Q: The target is the cyclic diguanosine monophosphate-binding protein, with this sequence: MTDSHAERRRFKRIAFDAKTDVKQGDNSWKVQLVDLSLKGLLIEKPERWSADPAQPFEVDIRLSSDVHVKMDVEMTHDHNQQLGFVCRHIGLESISHLRRLIELNLGDPAELDRELAALIEL

The starting nanobody is: EVQLVESGGGLVKPGGSLRLSCAASGFTDIPLAMAWFRQAPGKEREFVSAILDDGRTHYADSVKGRFTISRDNAKNSLYLQMNSLRAEDTAVYYCAALILRRVGDLYQMVGVWGQGTLVTVSS

Folding the sequences together gives this model.
Amino acid sequence: MTDSHAERRRFKRIAFDAKTDVKQGDNSWKVQLVDLSLKGLLIEKPERWSADPAQPFEVDIRLSSDVHVKMDVEMTHDHNQQLGFVCRHIGLESISHLRRLIELNLGDPAELDRELAALIEL
Amino acid sequence: EVQLVESGGGLVKPGGSLRLSCAASGFTDIPLAMAWFRQAPGKEREFVSAILDDGRTHYADSVKGRFTISRDNAKNSLYLQMNSLRAEDTAVYYCAALILRRVGDLYQMVGVWGQGTLVTVSS
């Protein structure tokens, strides 16, 4: 039980537990991550969601004690109590952290395929 | 702008080999990744293989051990060596690249696709 598959599963679980803040102007929401990739993210819709979906959002995700991913995002869909966002702008540090996440999941071809397809189909 | 053009597709018998090429032009920066995808009739496009900017490679389980991706930076070209071909490998094969476009102090990730090359594996 100490193979790369077990390591990847633990890291992925930490990412989904990650403290995530979504901001728009003066509004801020603490949200539950559903999915995270280099393309963007999927969250559970907060109960008191009052954002303007046509305007950009800022996202700050703490993946671990010393790893942050910050993105400027746009909302792409609101469906089944979930909100989807696509990354529009990102810094090199955040790209590096997300790329490392993909590397740690290399033992799962379906996950890697989804990440690469999502990034290239942007 | 960036363009990708595939070649090398064709008809081959099961157990045979083909080598696909992708000529890339218009890059201003090295792409984060280059990849091959394929789409069989009536199916969704699926990932085949990728090579990252640092040279690491990735393969779908269905092609591991049979296909080899490579890149020639001097020729700005991507290749897919396909061996031990099977009928289920029949598809249109697409070259794709993930590039970074600078926007002020940040970056935008952009996907670029070729038009595809047909591979048919049949007796």
């Amino acid at each position: 039980m100490t193979d790369s598959h077990a390591e990847r599963r633990r890291f992925k679980r930490i990412a989904f537990d990650a403290k995530t803040d979504v901001k728009q102007g003066d509004n801020s929401w603490k949200v539950q991550l559903v999915d995270l990739s280099l393309k963007g993210l999927l969250i559970e819709k907060p109960e008191r969601w009052s954002a303007d979906p046509a305007q950009p959002f800022e996202v700050d995700i703490r993946l671990s004690s010393d790893v942050h991913v910050k993105m400027d995002v746009e909302m792409t869909h609101d469906h089944n109590q979930q909100l989807g966002f696509v990354c529009r702008h990102i810094g090199l540090e955040s790209i590096s952290h997300l790329r490392r996440l993909i590397e740690l999941n290399l033992g799962d071809p379906a996950e890697l395929d989804r990440e690469l397809a999502a990034l290239i189909e942007l | 702008e960036v363009q990708l053009v595939e070649s090398g597709g064709g008809l081959v018998k099961p157990g045979g080999s083909l080598r696909l090429s992708c000529a890339a032009s218009g890059f201003t920066d090295i792409p984060l990744a280059m990849a091959w995808f394929r789409q069989a009739p009536g199916k969704e496009r699926e990932f085949v293989s990728a090579i990252l900017d640092d040279g690491r490679t990735h393969y779908a389980d269905s092609v591991k051990g049979r296909f080899t991706i490579s890149r020639d930076n001097a020729k700005n070209s991507l290749y897919l060596q396909m061996n031990s071909l099977r009928a289920e490998d029949t598809a249109v094969y697409y070259c794709a690249a993930l590039i970074l476009r600078r926007v002020g102090d940040l970056y935008q990730m952009v996907g670029v696709w070729g038009q595809g090359t047909l591979v048919t594996v049949s007796s």

A: Every structure and binding outcome here is predicted by computation rather than measured.

Q: Numbering each chain sequentially, what do A50L and D54N do in the binder's CDR2?

A: Computed binding goes up sharply, and this variant becomes the working design. Binder A50 only grazes target L116, whereas the longer leucine rests against target D113. Binder D54 forms a salt bridge with target R99 but also lies near the like-charged target E103; neutral asparagine has no lasting contact. Elsewhere, binder R56 moves away from target R99, and binder F37 leaves target A117. Fuller packing and less charge repulsion may both help, but neither edit can be credited alone.

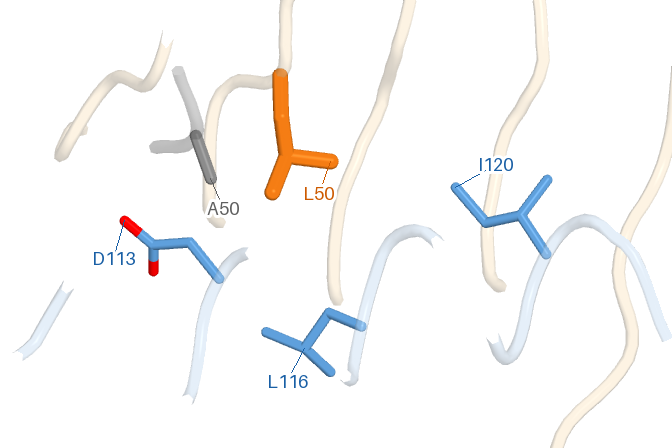
A50L near target D113, L116 and I120, with the old side chain gray, the new one orange and target residues blue. In every panel, a dashed line is a polar contact in that particular model; only those that persist from model to model count as bonds in the text.

Q: What about R56W, in the same loop?

A: It is predicted to destabilize the complex greatly. Binder R56 forms salt bridges with target E103 and D113 and lies against target P109. Tryptophan only leans on E103. Its neutral ring probably cannot replace a positive charge between two acidic side chains.

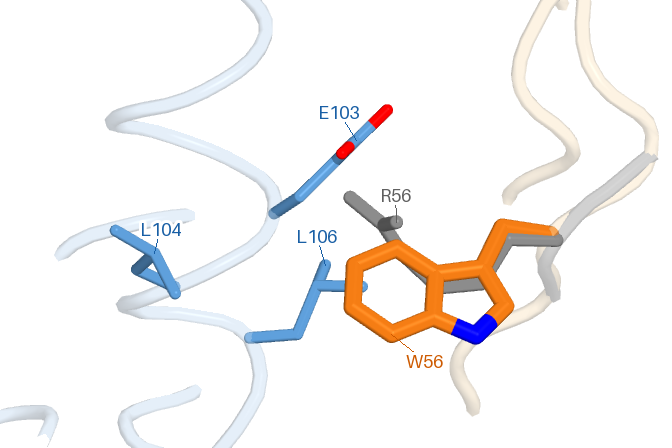
R56W with target E103, L104 and L106, the old binder overlaid on the new pose.

Q: How does H58K in CDR2 fare together with L98I in CDR3?

A: That variant is inferior by the score and is set aside. Binder position 58 trades its contact with target D113 for one with target L106. At binder position 98, isoleucine keeps target L119 but exchanges I120 for L116. The whole binder also shifts, bringing its L50 against target L106 and its Y107 against target I95, so the loss cannot be traced to one edit.

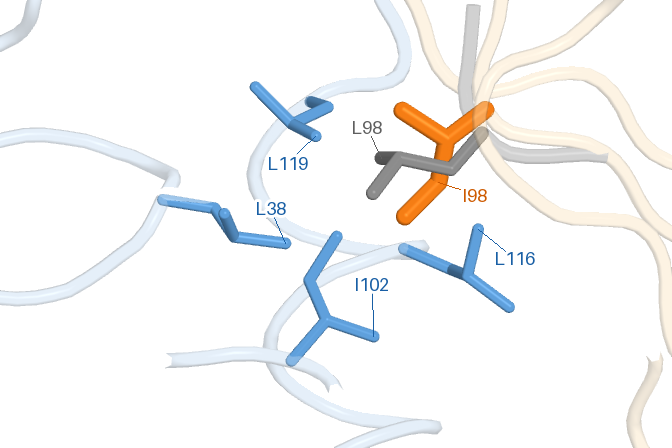
L98I with target L38, I102, L116 and L119, the old binder overlaid on the new pose.

Q: What happens with Y107I in CDR3?

A: Computed binding goes down steeply. Binder Y107 makes a backbone-to-backbone hydrogen bond with I90 on a target strand and packs against target L92. With isoleucine, the prediction finds no reliable placement for the binder. Isoleucine has the same backbone groups, so the tyrosine side chain may be what holds this stretch in position.

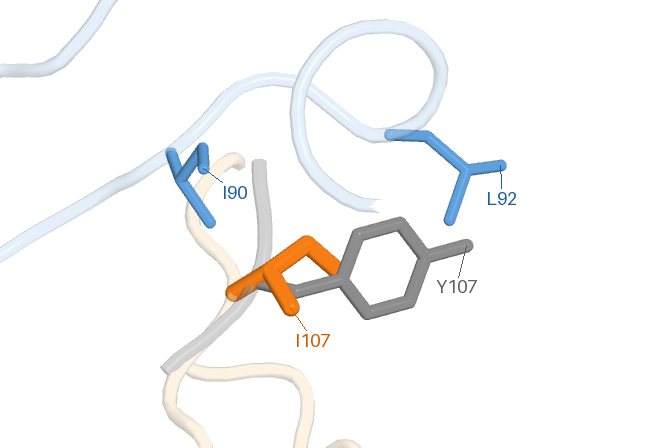
Y107I beside target I90 and L92.

Q: And Y107M?

A: This is far inferior by the score too. Methionine is flexible and lacks isoleucine's branch, yet the binding arrangement again becomes uncertain, leaving no assurance of the contacts with target I90 and L92. Together, the two variants suggest that hydrophobicity is not enough here and that tyrosine's flat ring may matter.

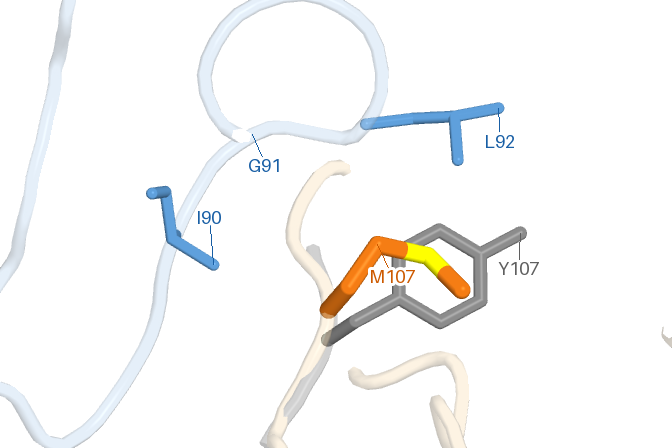
Y107M beside target I90, G91 and L92.

Q: What does H58D do in CDR2?

A: It is predicted to stabilize the complex, and it joins A50L and D54N in the working design. Like histidine, the aspartate sits against target D113, now placing two negative charges close together. Binder framework residue F37 regains its contact with target A117. The local contacts do not explain the gain, since neighbouring acids would ordinarily repel.

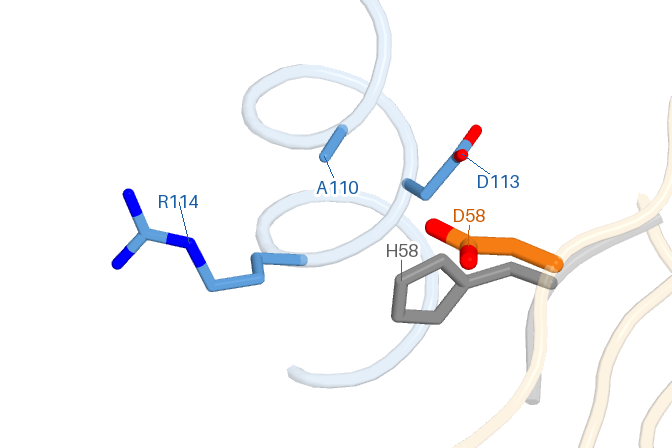
H58D near target A110, D113 and R114.

Q: How do the CDR2 edits L50V and R56L behave together?

A: Computed binding goes down by a wide margin. The smaller valine contacts target L112 and L116 in place of D113. Leucine at binder position 56 touches target E103 and L106, but both of arginine's salt bridges are gone. The binder repositions: its L32 meets target I95 and R99, its F47 moves from target A117 to D113, and its F37 loses target A117 and E121. The missing charge is a plausible cause, though this pair does not isolate it.

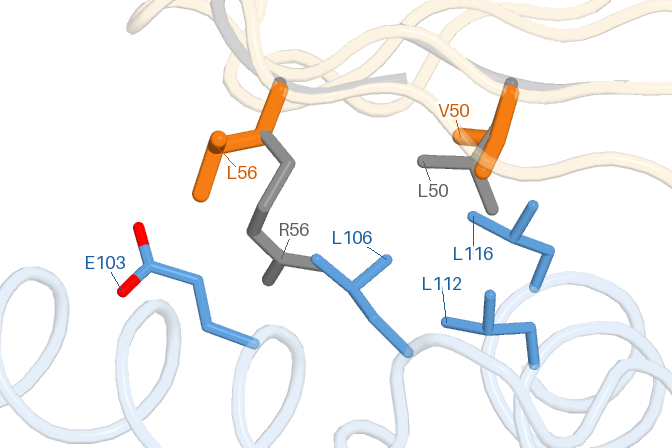
R56L and L50V with target E103, L106, L112 and L116, the old binder overlaid on the new pose.

Q: What comes of L32D in CDR1 with L98W in CDR3?

A: The pair is predicted to destabilize the complex severely. In the working design, binder L32 just brushes target R99, while binder L98 nestles among L116, L119 and I120 on a target helix. The variant cannot be placed with confidence, so its contacts are unknown. Tryptophan may be too bulky for that hydrophobic patch, but the new charge could also be responsible.

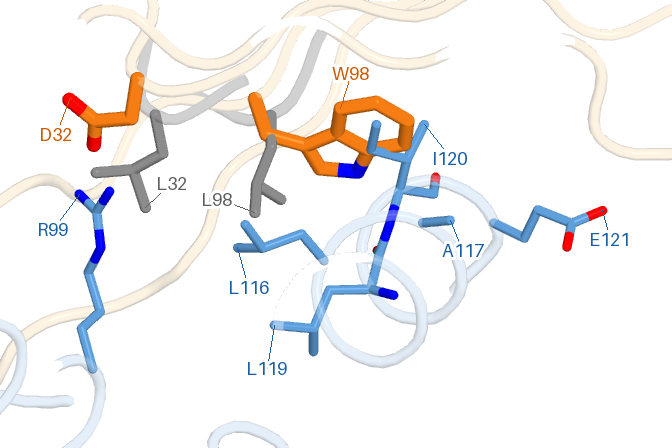
L98W and L32D with target R99, L116, A117, L119, I120 and E121, the variant overlaid on the earlier design's pose.

Q: What does R56L do by itself?

A: By the score it is far inferior. Leucine cannot form arginine's salt bridges to target E103 and D113, and no dependable binding geometry emerges. This edit is therefore enough for a large predicted loss even with binder L50 intact, which supports a need for positive charge here.

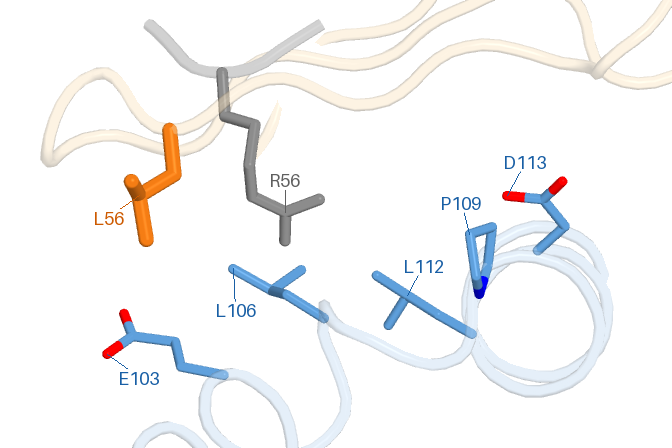
R56L among target E103, L106, P109, L112 and D113.

Q: How about A96Y, at the base of CDR3?

A: Computed binding goes down heavily. Binder A96 makes only glancing contact with target I120, and with tyrosine the model no longer settles on a clear complex. A light contact need not mean spare room: the ring may crowd the target or the binder's own neighbouring side chains.

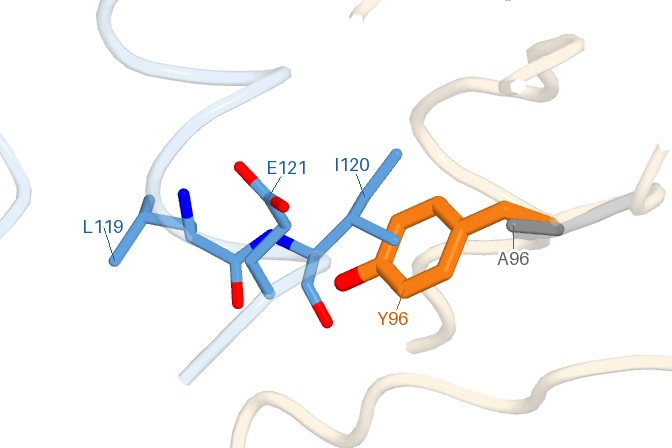
A96Y with target L119, I120 and E121, the variant overlaid on the earlier design's pose.

Q: What is the effect of L52T in CDR2?

A: The variant is superior by the score, so the working design takes on L52T. Binder L52 presses against target L116, while the smaller threonine only skims target R99, D113 and L116. Its neighbours take over: binder A33 now reaches target L116, and binder L50 adds target L116 and A117. Less bulk may let these surfaces fit more closely. Binder R56 loses its salt bridge to target E103 but keeps the one to D113, suggesting that the E103 pairing is dispensable in this setting.

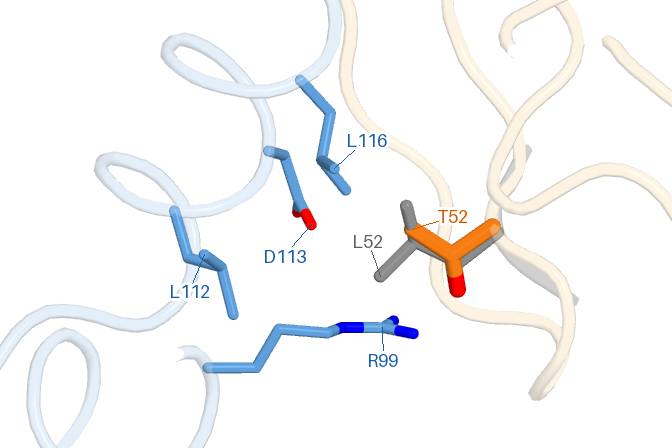
L52T near target R99, L112, D113 and L116.

Q: What about D53T in CDR2 combined with M109V in CDR3?

A: Together they are predicted to destabilize the complex greatly. Binder D53 forms a salt bridge with target R99, and binder M109 lies against target L119. Threonine removes the charge, valine shortens the hydrophobic reach, and the resulting placement is too uncertain to read contacts from. Either edit, or both, could account for the loss.

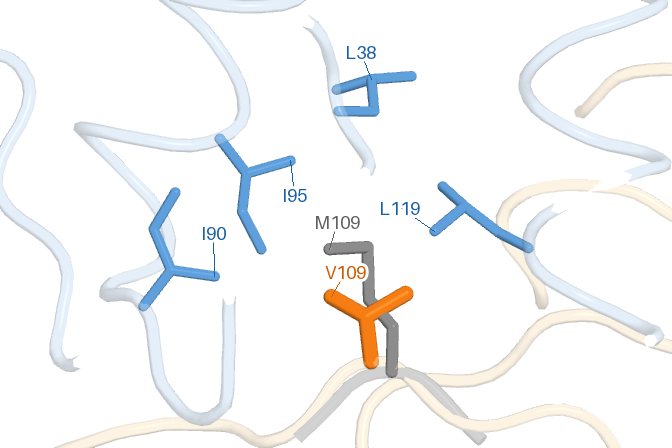
M109V near target L38, I90, I95 and L119.

Q: How does R56F turn out?

A: Computed binding goes down sharply. Binder R56 here rests against target P109 and D113 and pairs with the latter's charge, whereas phenylalanine holds no consistent contact. With tryptophan, leucine and phenylalanine all faring poorly, hydrophobic bulk appears to be no substitute for arginine's charge.

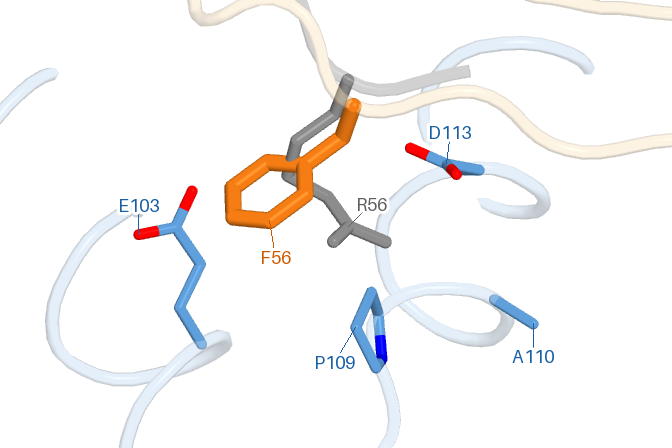
R56F near target E103, P109, A110 and D113.

Q: And L50H in CDR2 with L98I in CDR3?

A: This combination is far inferior by the score. Histidine keeps leucine's contacts with target D113 and A117 but swaps L116 for R114. Isoleucine retains target L116, L119 and I120. Binder A96 gains target I120, while binder F37, F47 and D58 lose their packing against target E121, A117 and D113, respectively. A polar ring may suit this helix face less well than leucine, but L98I appears in two losing variants and never alone, so it could share the blame.

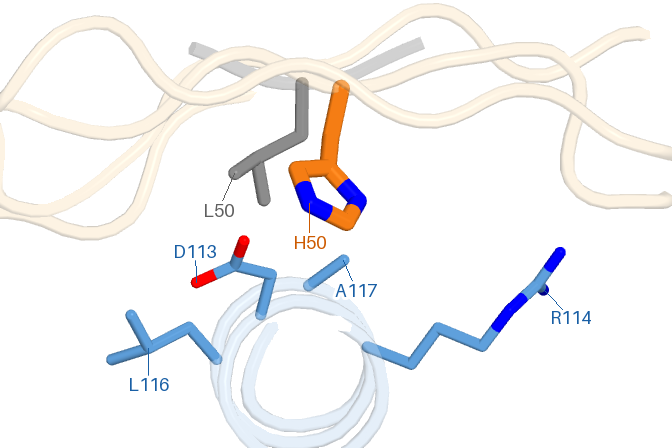
L50H beside target D113, R114, L116 and A117.

Q: What does D53M do in CDR2?

A: It is predicted to destabilize the complex strongly, and the working design keeps D53. The salt bridge to target R99 dwindles to a faint touch from uncharged methionine. As a lone edit, this points to the charge pair as an important anchor.

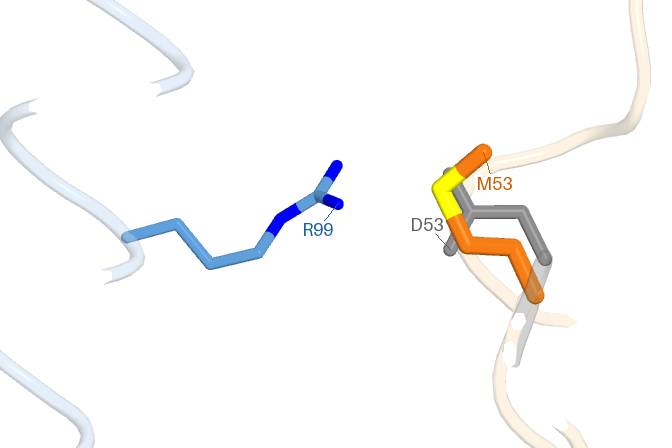
D53M beside target R99.

Q: Which design comes out best overall?

A: The one carrying A50L, L52T, D54N and H58D, all in CDR2. It is far superior to the start by the score, and its interface is predicted with confidence.

Its sequence is: EVQLVESGGGLVKPGGSLRLSCAASGFTDIPLAMAWFRQAPGKEREFVSLITDNGRTDYADSVKGRFTISRDNAKNSLYLQMNSLRAEDTAVYYCAALILRRVGDLYQMVGVWGQGTLVTVSS

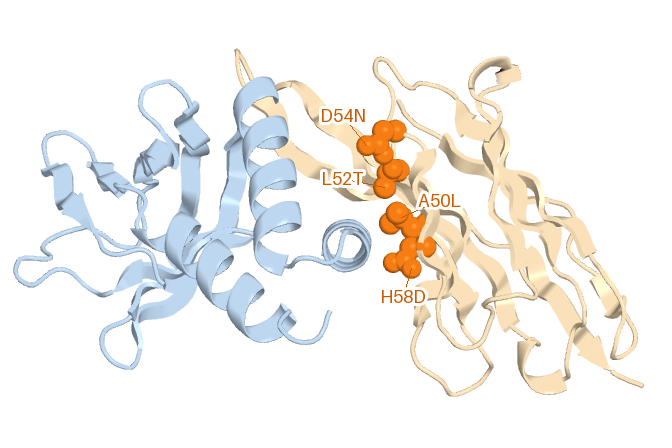
The whole final complex, with the target pale blue, the binder pale orange and side chains that differ from the start as orange spheres.

Q: What does this target want from a binder?

A: The predictions favor hydrophobic cover for target L116, A117, L119 and I120, supplied by binder A33, L50, L98 and M109 and the framework aromatics F37, F47 and W113. Farther along, binder L100, V103, L106 and Y107 cover target H89, I90, L92 and I95, with tyrosine preferred at the backbone hydrogen bond to I90.

Around that packing, they favor complementary charges: an acid at binder position 53 for target R99, and arginine at 56 for target D113. In the final model, binder D58 also forms a salt bridge with target R114, which may offset its closeness to D113, and the backbone of binder Y59 hydrogen-bonds to that same arginine. Binder position 52 does better with threonine than with the larger leucine.

They argue against hydrophobic replacements for binder D53 or R56, isoleucine or methionine at 107, and a large ring at 96. The evidence for keeping binder L32, L50, L98 and M109 is less direct, because those positions change only alongside other edits.